The target was the gas vesicle protein GvpL/GvpF from Micromonospora. Its site centered on an extended beta strand, with neighboring helices and loops offering both nonpolar and charged side chains.

Target sequence: MSSTAEPPAGAGPVASGADAGCWLHGVVRAAEPTLLGGITGMGGGPVRAVPGVGLVAVVSAAPLTEYGEEPLRRNLEDLTWLERAARTHHEVVAALARAGAVVPARLATVYRDEGGVGRLLAERGAGLAATLDRLTGRTEWGVKGYVGPAANPPSAPAGAPAVRRPAGPGRRTCGGAGPS

The starting design, a 93-residue minibinder: MKLLYDKIVYLSPEAMRELLRRFVEDLGAEIVEYSDDRIVVRVEDVYMEFRRLVSRLDFESPEFEEALRSDESIIEELVEVFREMVEEYRRSQ

The predicted pose of the binder on its target:
Amino acid sequence: MSSTAEPPAGAGPVASGADAGCWLHGVVRAAEPTLLGGITGMGGGPVRAVPGVGLVAVVSAAPLTEYGEEPLRRNLEDLTWLERAARTHHEVVAALARAGAVVPARLATVYRDEGGVGRLLAERGAGLAATLDRLTGRTEWGVKGYVGPAANPPSAPAGAPAVRRPAGPGRRTCGGAGPS
Amino acid sequence: MKLLYDKIVYLSPEAMRELLRRFVEDLGAEIVEYSDDRIVVRVEDVYMEFRRLVSRLDFESPEFEEALRSDESIIEELVEVFREMVEEYRRSQ
């Protein structure tokens, strides 16, 4: 069988593809080309599929001049850059989530090349597939428990209290050290 | 408003219905809002609010594994938390 990796890694004209790291957005079970074609990734470029073990990693090209270890470290301290990167990443994940279950990657998860992404899928694929199964049919909810009037109260007025005031209720100060 | 609980969970529609049933039947809660994006329950001045999110957690977050616990585990936790909040509120009155 002829080796497709006959040229040494990093040689010659592979530079553009090999020089562009992979910013991982998330892992899905399948990604239709029309879905991916509608998504804008890092740097305004397209996202692409890296298949493996019955899963698909969705990535953006991440030029190492901007996303390599040292440049990325500096960029993560730049609030304007960080906000843009985070927004783009979240929007990609949200687009994938609208189409089906997605296991989102942590912000700024950058692999040197598709080989690293492939190893992620090979090493963690069974766990990722199980997680996708558990996410299927579930909705993500932020749950907050609080005491006292909400900053954004429910739209319908509450009826009479279900629990009659017990004899001798204590007194309580409103608020305490709660955030707003 | 005093915030006492703030976590992300994943729930099926069936699990959400069971959770709300437990809040109403076991704790005497009133459902004061019920929509696709927001559900709010209340006992006296104690509230639990559910807001629909889109992919806020990631697979490397410790919170991700916690958010994906079984429906039963999540339901029992939220019922217990709400019960404790109501009891503490009543003690402070």

The binder's first and fourth strands paired with either side of the target's strand, Thr139 to Val147, and a binder loop reached across to target Val103 through Arg106. All structures and outcomes here came from computation, so take them as plausible predictions that no experiment has checked. Each design was made from the best one so far, which we'll call the parent.

## Design 1: Arg38Ala and Glu44Gln

In the binder's third strand, Arg38 hydrogen-bonded to the backbone of target Asn152, while Glu44, in a loop, had no regular partner. Changing them to alanine and glutamine was predicted to leave binding about the same, so the parent stayed. Ala38 only grazed target Trp141, and binder Asp71 lost its salt bridge to target Arg138. New contacts between binder Glu49 and target Tyr146 may have compensated.

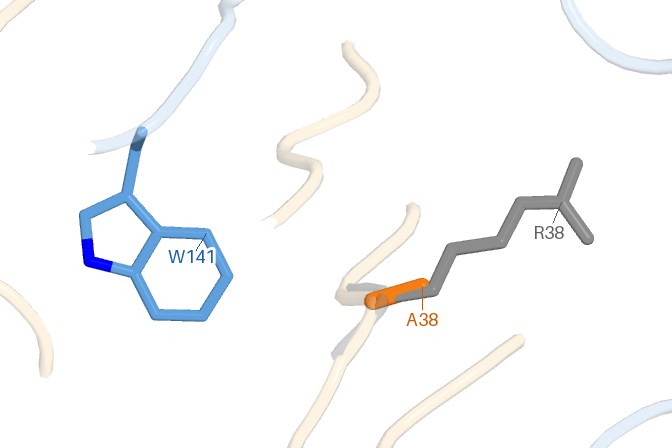
Arg38Ala beside target Trp141, with the old side chain gray, the new one orange and the target blue. Dashes in these pictures mark polar contacts in a single prediction; only those that persist from model to model count as bonds in the text.

## Design 2: Glu44Leu

The same unengaged loop glutamate became leucine. This was expected neither to help nor to hurt, and was set aside. Leucine found no lasting contact either, probably leaving its nonpolar surface unused.

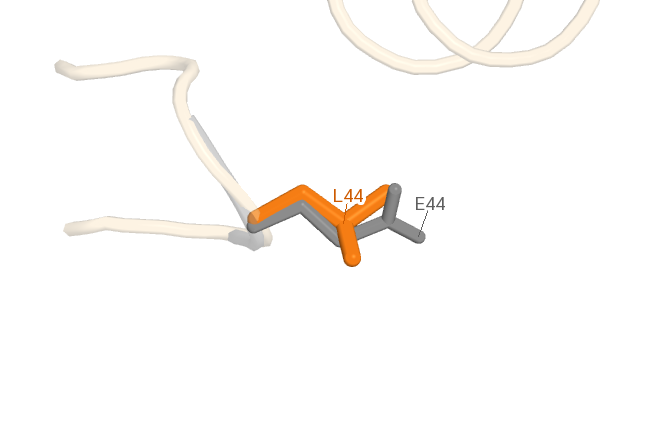
Glu44Leu, with no target residue near enough to draw.

## Design 3: Arg56Ser

Binder Arg56, in the loop after the fourth strand, held target Glu140 through a backbone hydrogen bond. Serine here was predicted to strengthen binding, and this design became the parent. Ser56 kept that bond and added another to Glu140, although binder Tyr10 and Leu57 lost theirs. A short hydroxyl side chain may be better placed than a long arginine to meet a carboxylate so near the backbone.

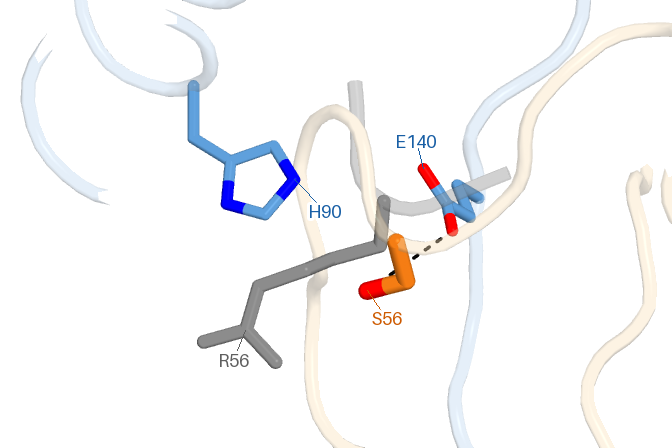
Arg56Ser with target His90 and Glu140.

## Design 4: Met85Gln and Arg90Tyr

On the binder's third helix, Met85 rested against target Gly145 and Tyr146, and Arg90 had no stable contact. With glutamine and tyrosine in their places, predicted binding hardly moved, and neither was kept. Gln85 only brushed the methionine's partners, while Tyr90 met target Arg171 and binder Glu60 settled against target Arg106. Gains and losses may have canceled.

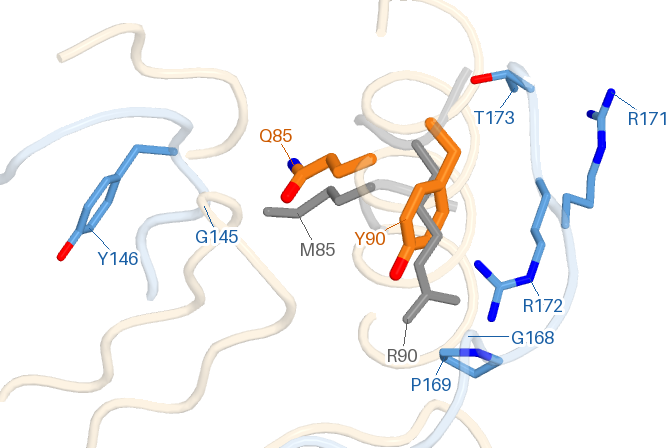
Met85Gln and Arg90Tyr with target residues including Gly145, Tyr146 and Arg171.

## Design 5: Glu33Arg and Ile74Pro

Glu33, in the binder's second strand, hydrogen-bonded to the backbone of target Ser155, and Ile74, in its third helix, lightly touched target Arg138. The two edits were expected to hurt, and were dropped. Arg33 still bonded to Ser155, but Pro74 made no lasting contact, and binder Arg69 lost its backbone bond to Arg138. Proline lacks the amide hydrogen that helices rely on, so local distortion is plausible, though neither edit was tried alone.

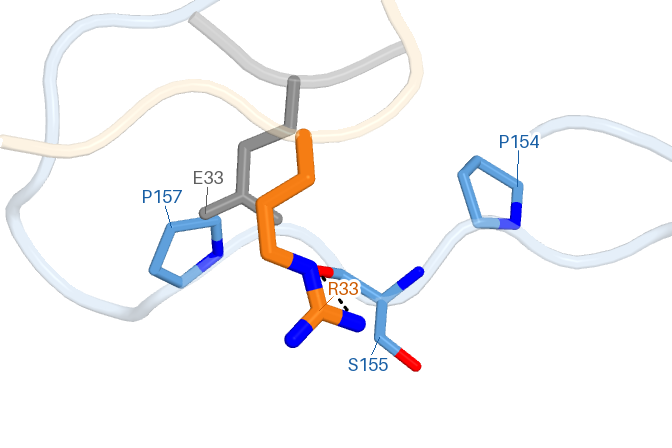
Glu33Arg with target Pro154, Ser155 and Pro157.

## Design 6: Asp45Gly and Ser55Gly

Now two binder loop residues became glycine. Asp45 had paired backbones with target Gly148, while Ser55 had leaned on target Val93 and made a backbone bond to target Glu140. Together the edits were predicted to strengthen binding, and both were carried forward. The backbone bonds survived, the Val93 contact went, and the binder shifted on the target. Glycine's small size and backbone freedom may have eased the fit at either position or both.

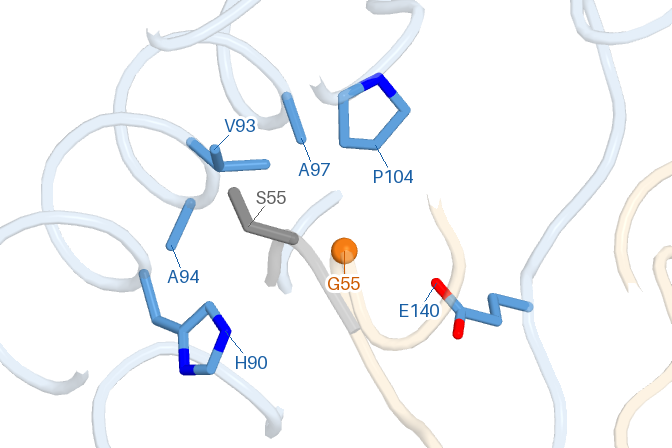
Ser55Gly among target residues including Val93, Pro104 and Glu140.

## Design 7: Tyr5Phe

Tyr5, in the binder's first strand, lay against target Val143 and paired backbones with Gly145. Removing its hydroxyl made little difference to predicted binding, and the parent stood. Phenylalanine kept both contacts despite a shift in pose, suggesting that the hydroxyl was dispensable.

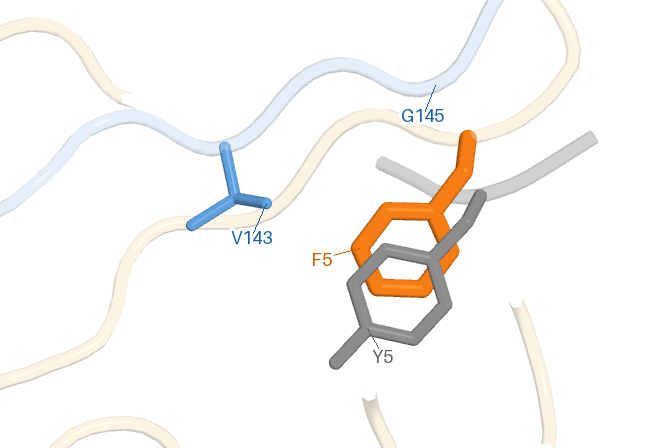
Tyr5Phe with target Val143 and Gly145.

## Design 8: Lys2Arg

At the start of that strand, binder Lys2 shared a backbone hydrogen bond with target Val147. Arginine was expected to do about as well, so lysine remained. The binder moved but the bond persisted, as one might expect of an interaction that uses no side chain.

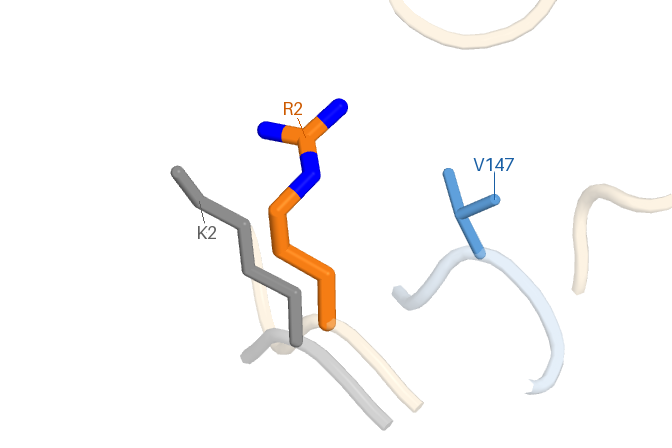
Lys2Arg beside target Val147.

## Design 9: Gly55Arg

Binder Gly55, whose contact was its backbone bond to target Glu140, became arginine. This was predicted to weaken binding greatly, and glycine stayed. The bond itself held, but the pose changed and binder Phe64 came away from target Pro104. Most likely, the loop could not accommodate a long, charged side chain here while keeping its fit.

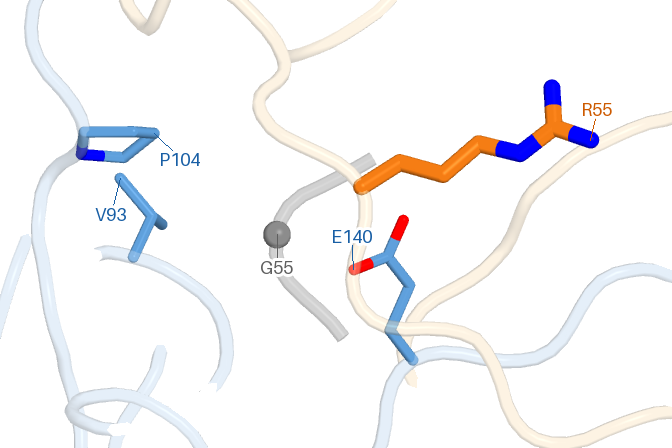
Gly55Arg with target Val93, Pro104 and Glu140.

## Design 10: Arg51Glu and Gly55His

Arg51, in the binder's fourth strand, paired backbones with target Gly142, and binder Gly55 bonded to target Glu140. Putting in glutamate and histidine was expected to hurt, so the parent was retained. Both backbone bonds remained and His55 reached target Val93, but the binder shifted. Despite gains elsewhere, its Ile39, Asp58 and Phe64 lost interactions with target Trp141, Arg106 and Pro104, respectively. Bulk at position 55 was again a likely cause, although the charge reversal at 51 could have contributed.

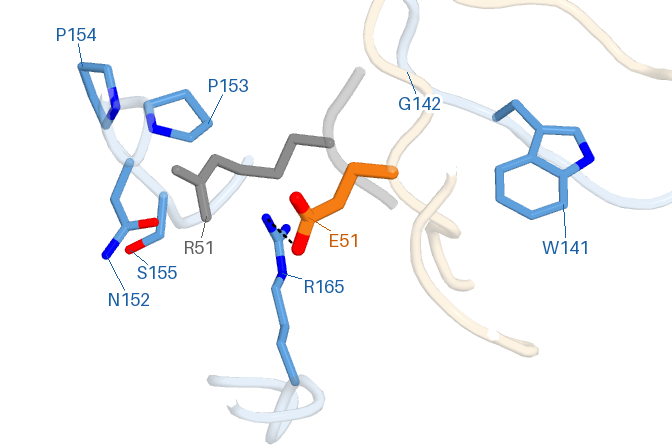
Arg51Glu with target residues including Trp141, Gly142 and Arg165.

## Design 11: Phe59Met and Glu60Asp

Farther along the binder's loop, Phe59 nestled among target Val103, Ala105, Arg124 and Leu128, while binder Glu60 just skimmed target Arg106. Methionine and aspartate were predicted to strengthen binding, giving a new parent. Met59 kept those neighbors and a backbone bond to target Pro104, and added one to Arg124. Asp60 formed a salt bridge with Arg124 and a backbone bond to Arg106. Elsewhere, binder Tyr10 regained its bond to target Glu140, while binder Phe64 left Pro104. A flexible nonpolar chain beside a shorter acid may suit this arginine-bordered patch, but the credit belongs to the pair.

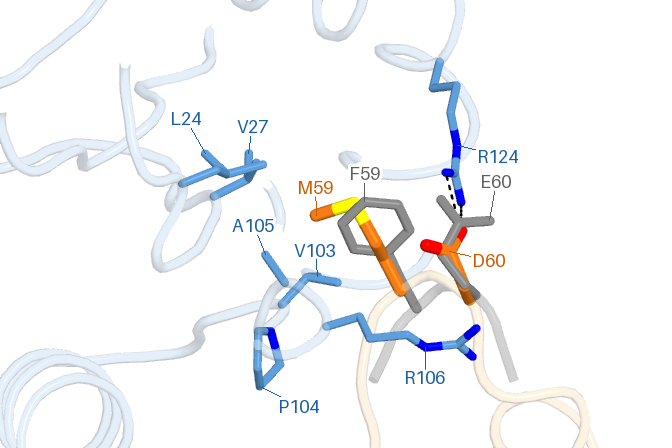
Phe59Met and Glu60Asp with target residues including Val103, Ala105, Arg106 and Arg124.

## Design 12: Glu65Leu and Arg69Thr

Glu65, in the binder's second helix, formed a salt bridge with target Arg134, and Arg69, in the following loop, made a backbone bond to target Arg138. Leucine and threonine left predicted binding essentially unchanged and were not adopted. Leu65 gave up the bridge and only brushed target Thr131, while Thr69 kept the backbone bond. A new salt bridge from binder Asp71 to Arg138 perhaps made up the difference.

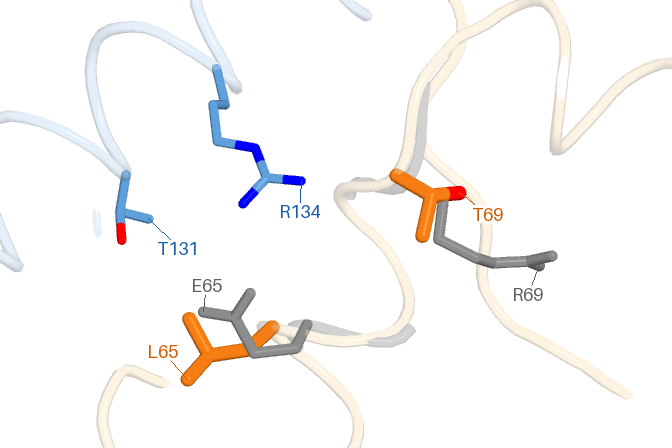
Glu65Leu and Arg69Thr with target Thr131 and Arg134.

## Design 13: Arg52Gln

In the binder's fourth strand, Arg52 lay across target Thr139 and Trp141. No real change in binding was expected from glutamine, and the parent stayed. Gln52 touched the same pair, so the contact probably depended little on charge.

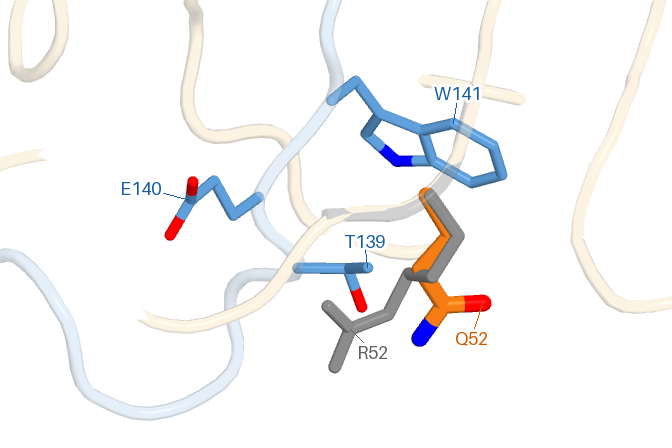
Arg52Gln with target Thr139, Glu140 and Trp141.

## Design 14: Tyr47Arg

On the same strand, binder Tyr47 both rested on target Tyr146 and paired with its backbone. The swap to arginine was predicted to be neutral and was not kept. Arg47 retained only the backbone bond, but binder Met1 and Leu3 gained contacts along target Tyr146 to Gly148, possibly making up for the ring.

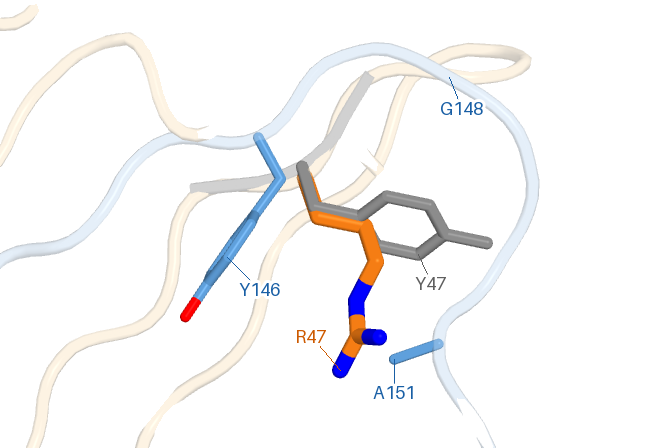
Tyr47Arg with target Tyr146, Gly148 and Ala151.

## Design 15: Lys2Arg

Binder Lys2, still paired with the backbone of target Val147, became arginine again, this time in the newer parent. Predicted binding stayed level, and lysine was retained. The pairing held, and binder Tyr10 lost its hydrogen bond to target Glu140 at no evident cost.

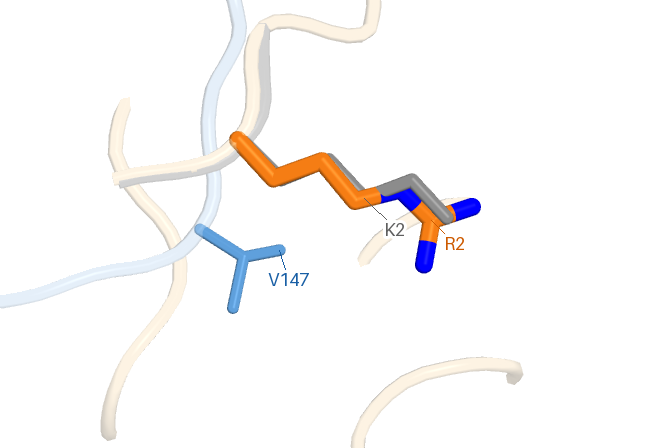
Lys2Arg next to target Val147.

## Design 16: Lys2Val and Val46Trp

Binder Lys2 and Val46 both met target Val147, the first through its backbone and the second through nonpolar contact. Valine and tryptophan were expected to bring neither gain nor loss, leaving the parent in place. Both new side chains touched Val147, and Trp46 also reached target Tyr146. However, binder Tyr89 lost touch with Val147, so the edits may simply have traded one contact for another.

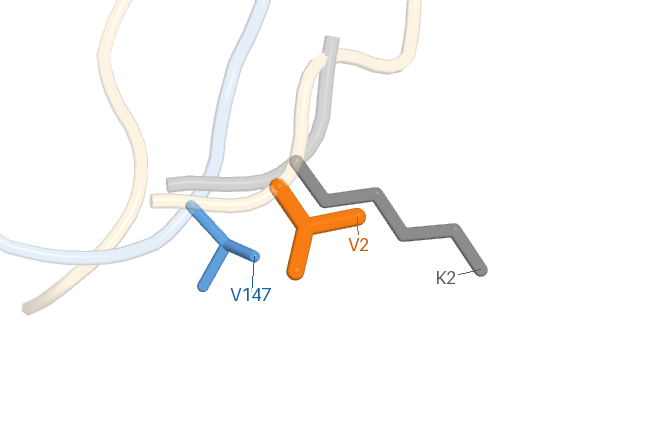
Lys2Val beside target Val147.

## Design 17: Tyr5Ile and Tyr10Trp

In the binder's first strand, Tyr5 covered target Val143. Binder Tyr10 sat against target Leu135, Arg138 and Glu140, hydrogen-bonding to the latter two. Isoleucine and tryptophan were predicted to weaken binding, and were discarded. Ile5 left Val143 and leaned on target Gly145. Trp10 added a contact with target Thr139, but the side-chain bonds to Glu140 from binder positions 10 and 56 disappeared. Tyr10's bond had been lost harmlessly before, so the missing ring at 5 or a disturbance around Ser56 seems a likelier cause, though the edits were not separated.

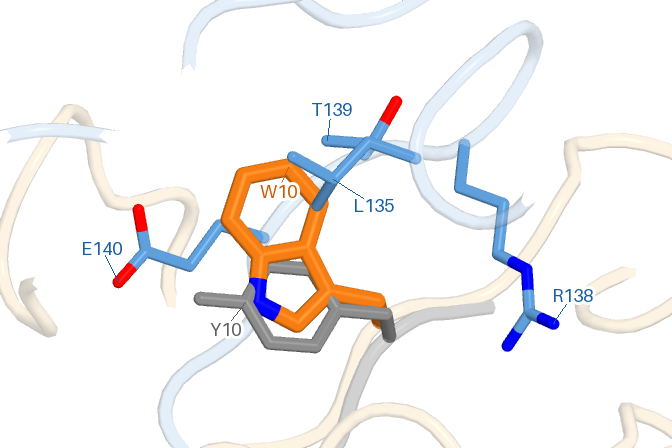
Tyr10Trp with target Leu135, Arg138, Thr139 and Glu140.

## What the target wants

The best overall was design 11, predicted to bind far better than the start. It carried Asp45Gly, Ser55Gly, Arg56Ser, Phe59Met and Glu60Asp.

Its sequence: MKLLYDKIVYLSPEAMRELLRRFVEDLGAEIVEYSDDRIVVRVEGVYMEFRRLVGSLDMDSPEFEEALRSDESIIEELVEVFREMVEEYRRSQ

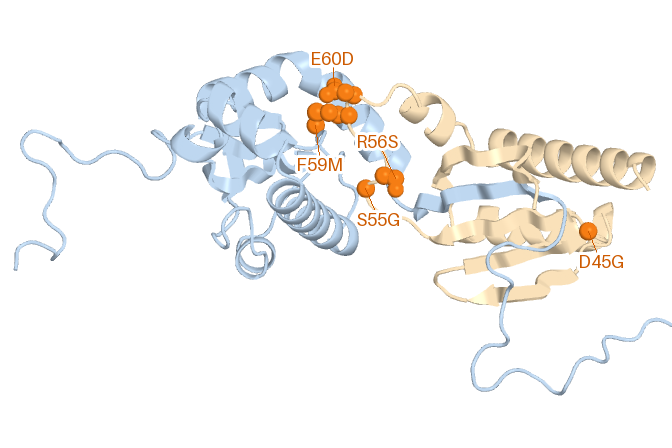
The whole final complex, with the target pale blue, the binder pale orange and side chains that differ from the start as orange spheres.

So what should we take away? The predictions favor a binder that holds the target's strand from both sides through backbone hydrogen bonds, using binder positions 2 to 11 and 45 to 53. Positions 2, 47 and 52 tolerated the side chains tried. The safer choices nearby are an aromatic ring at 5, against target Val143, and tyrosine at 10.

In the binder's following loop, the predictions favor glycine at 55, which arrived together with glycine at 45, and a small hydrogen-bonding serine at 56 for target Glu140. They also favor methionine at 59 paired with aspartate at 60, matching the nonpolar patch around target Val103 and the charge of Arg124. They argue against a bulky residue at binder position 55 above all and, less certainly, against proline in the third helix.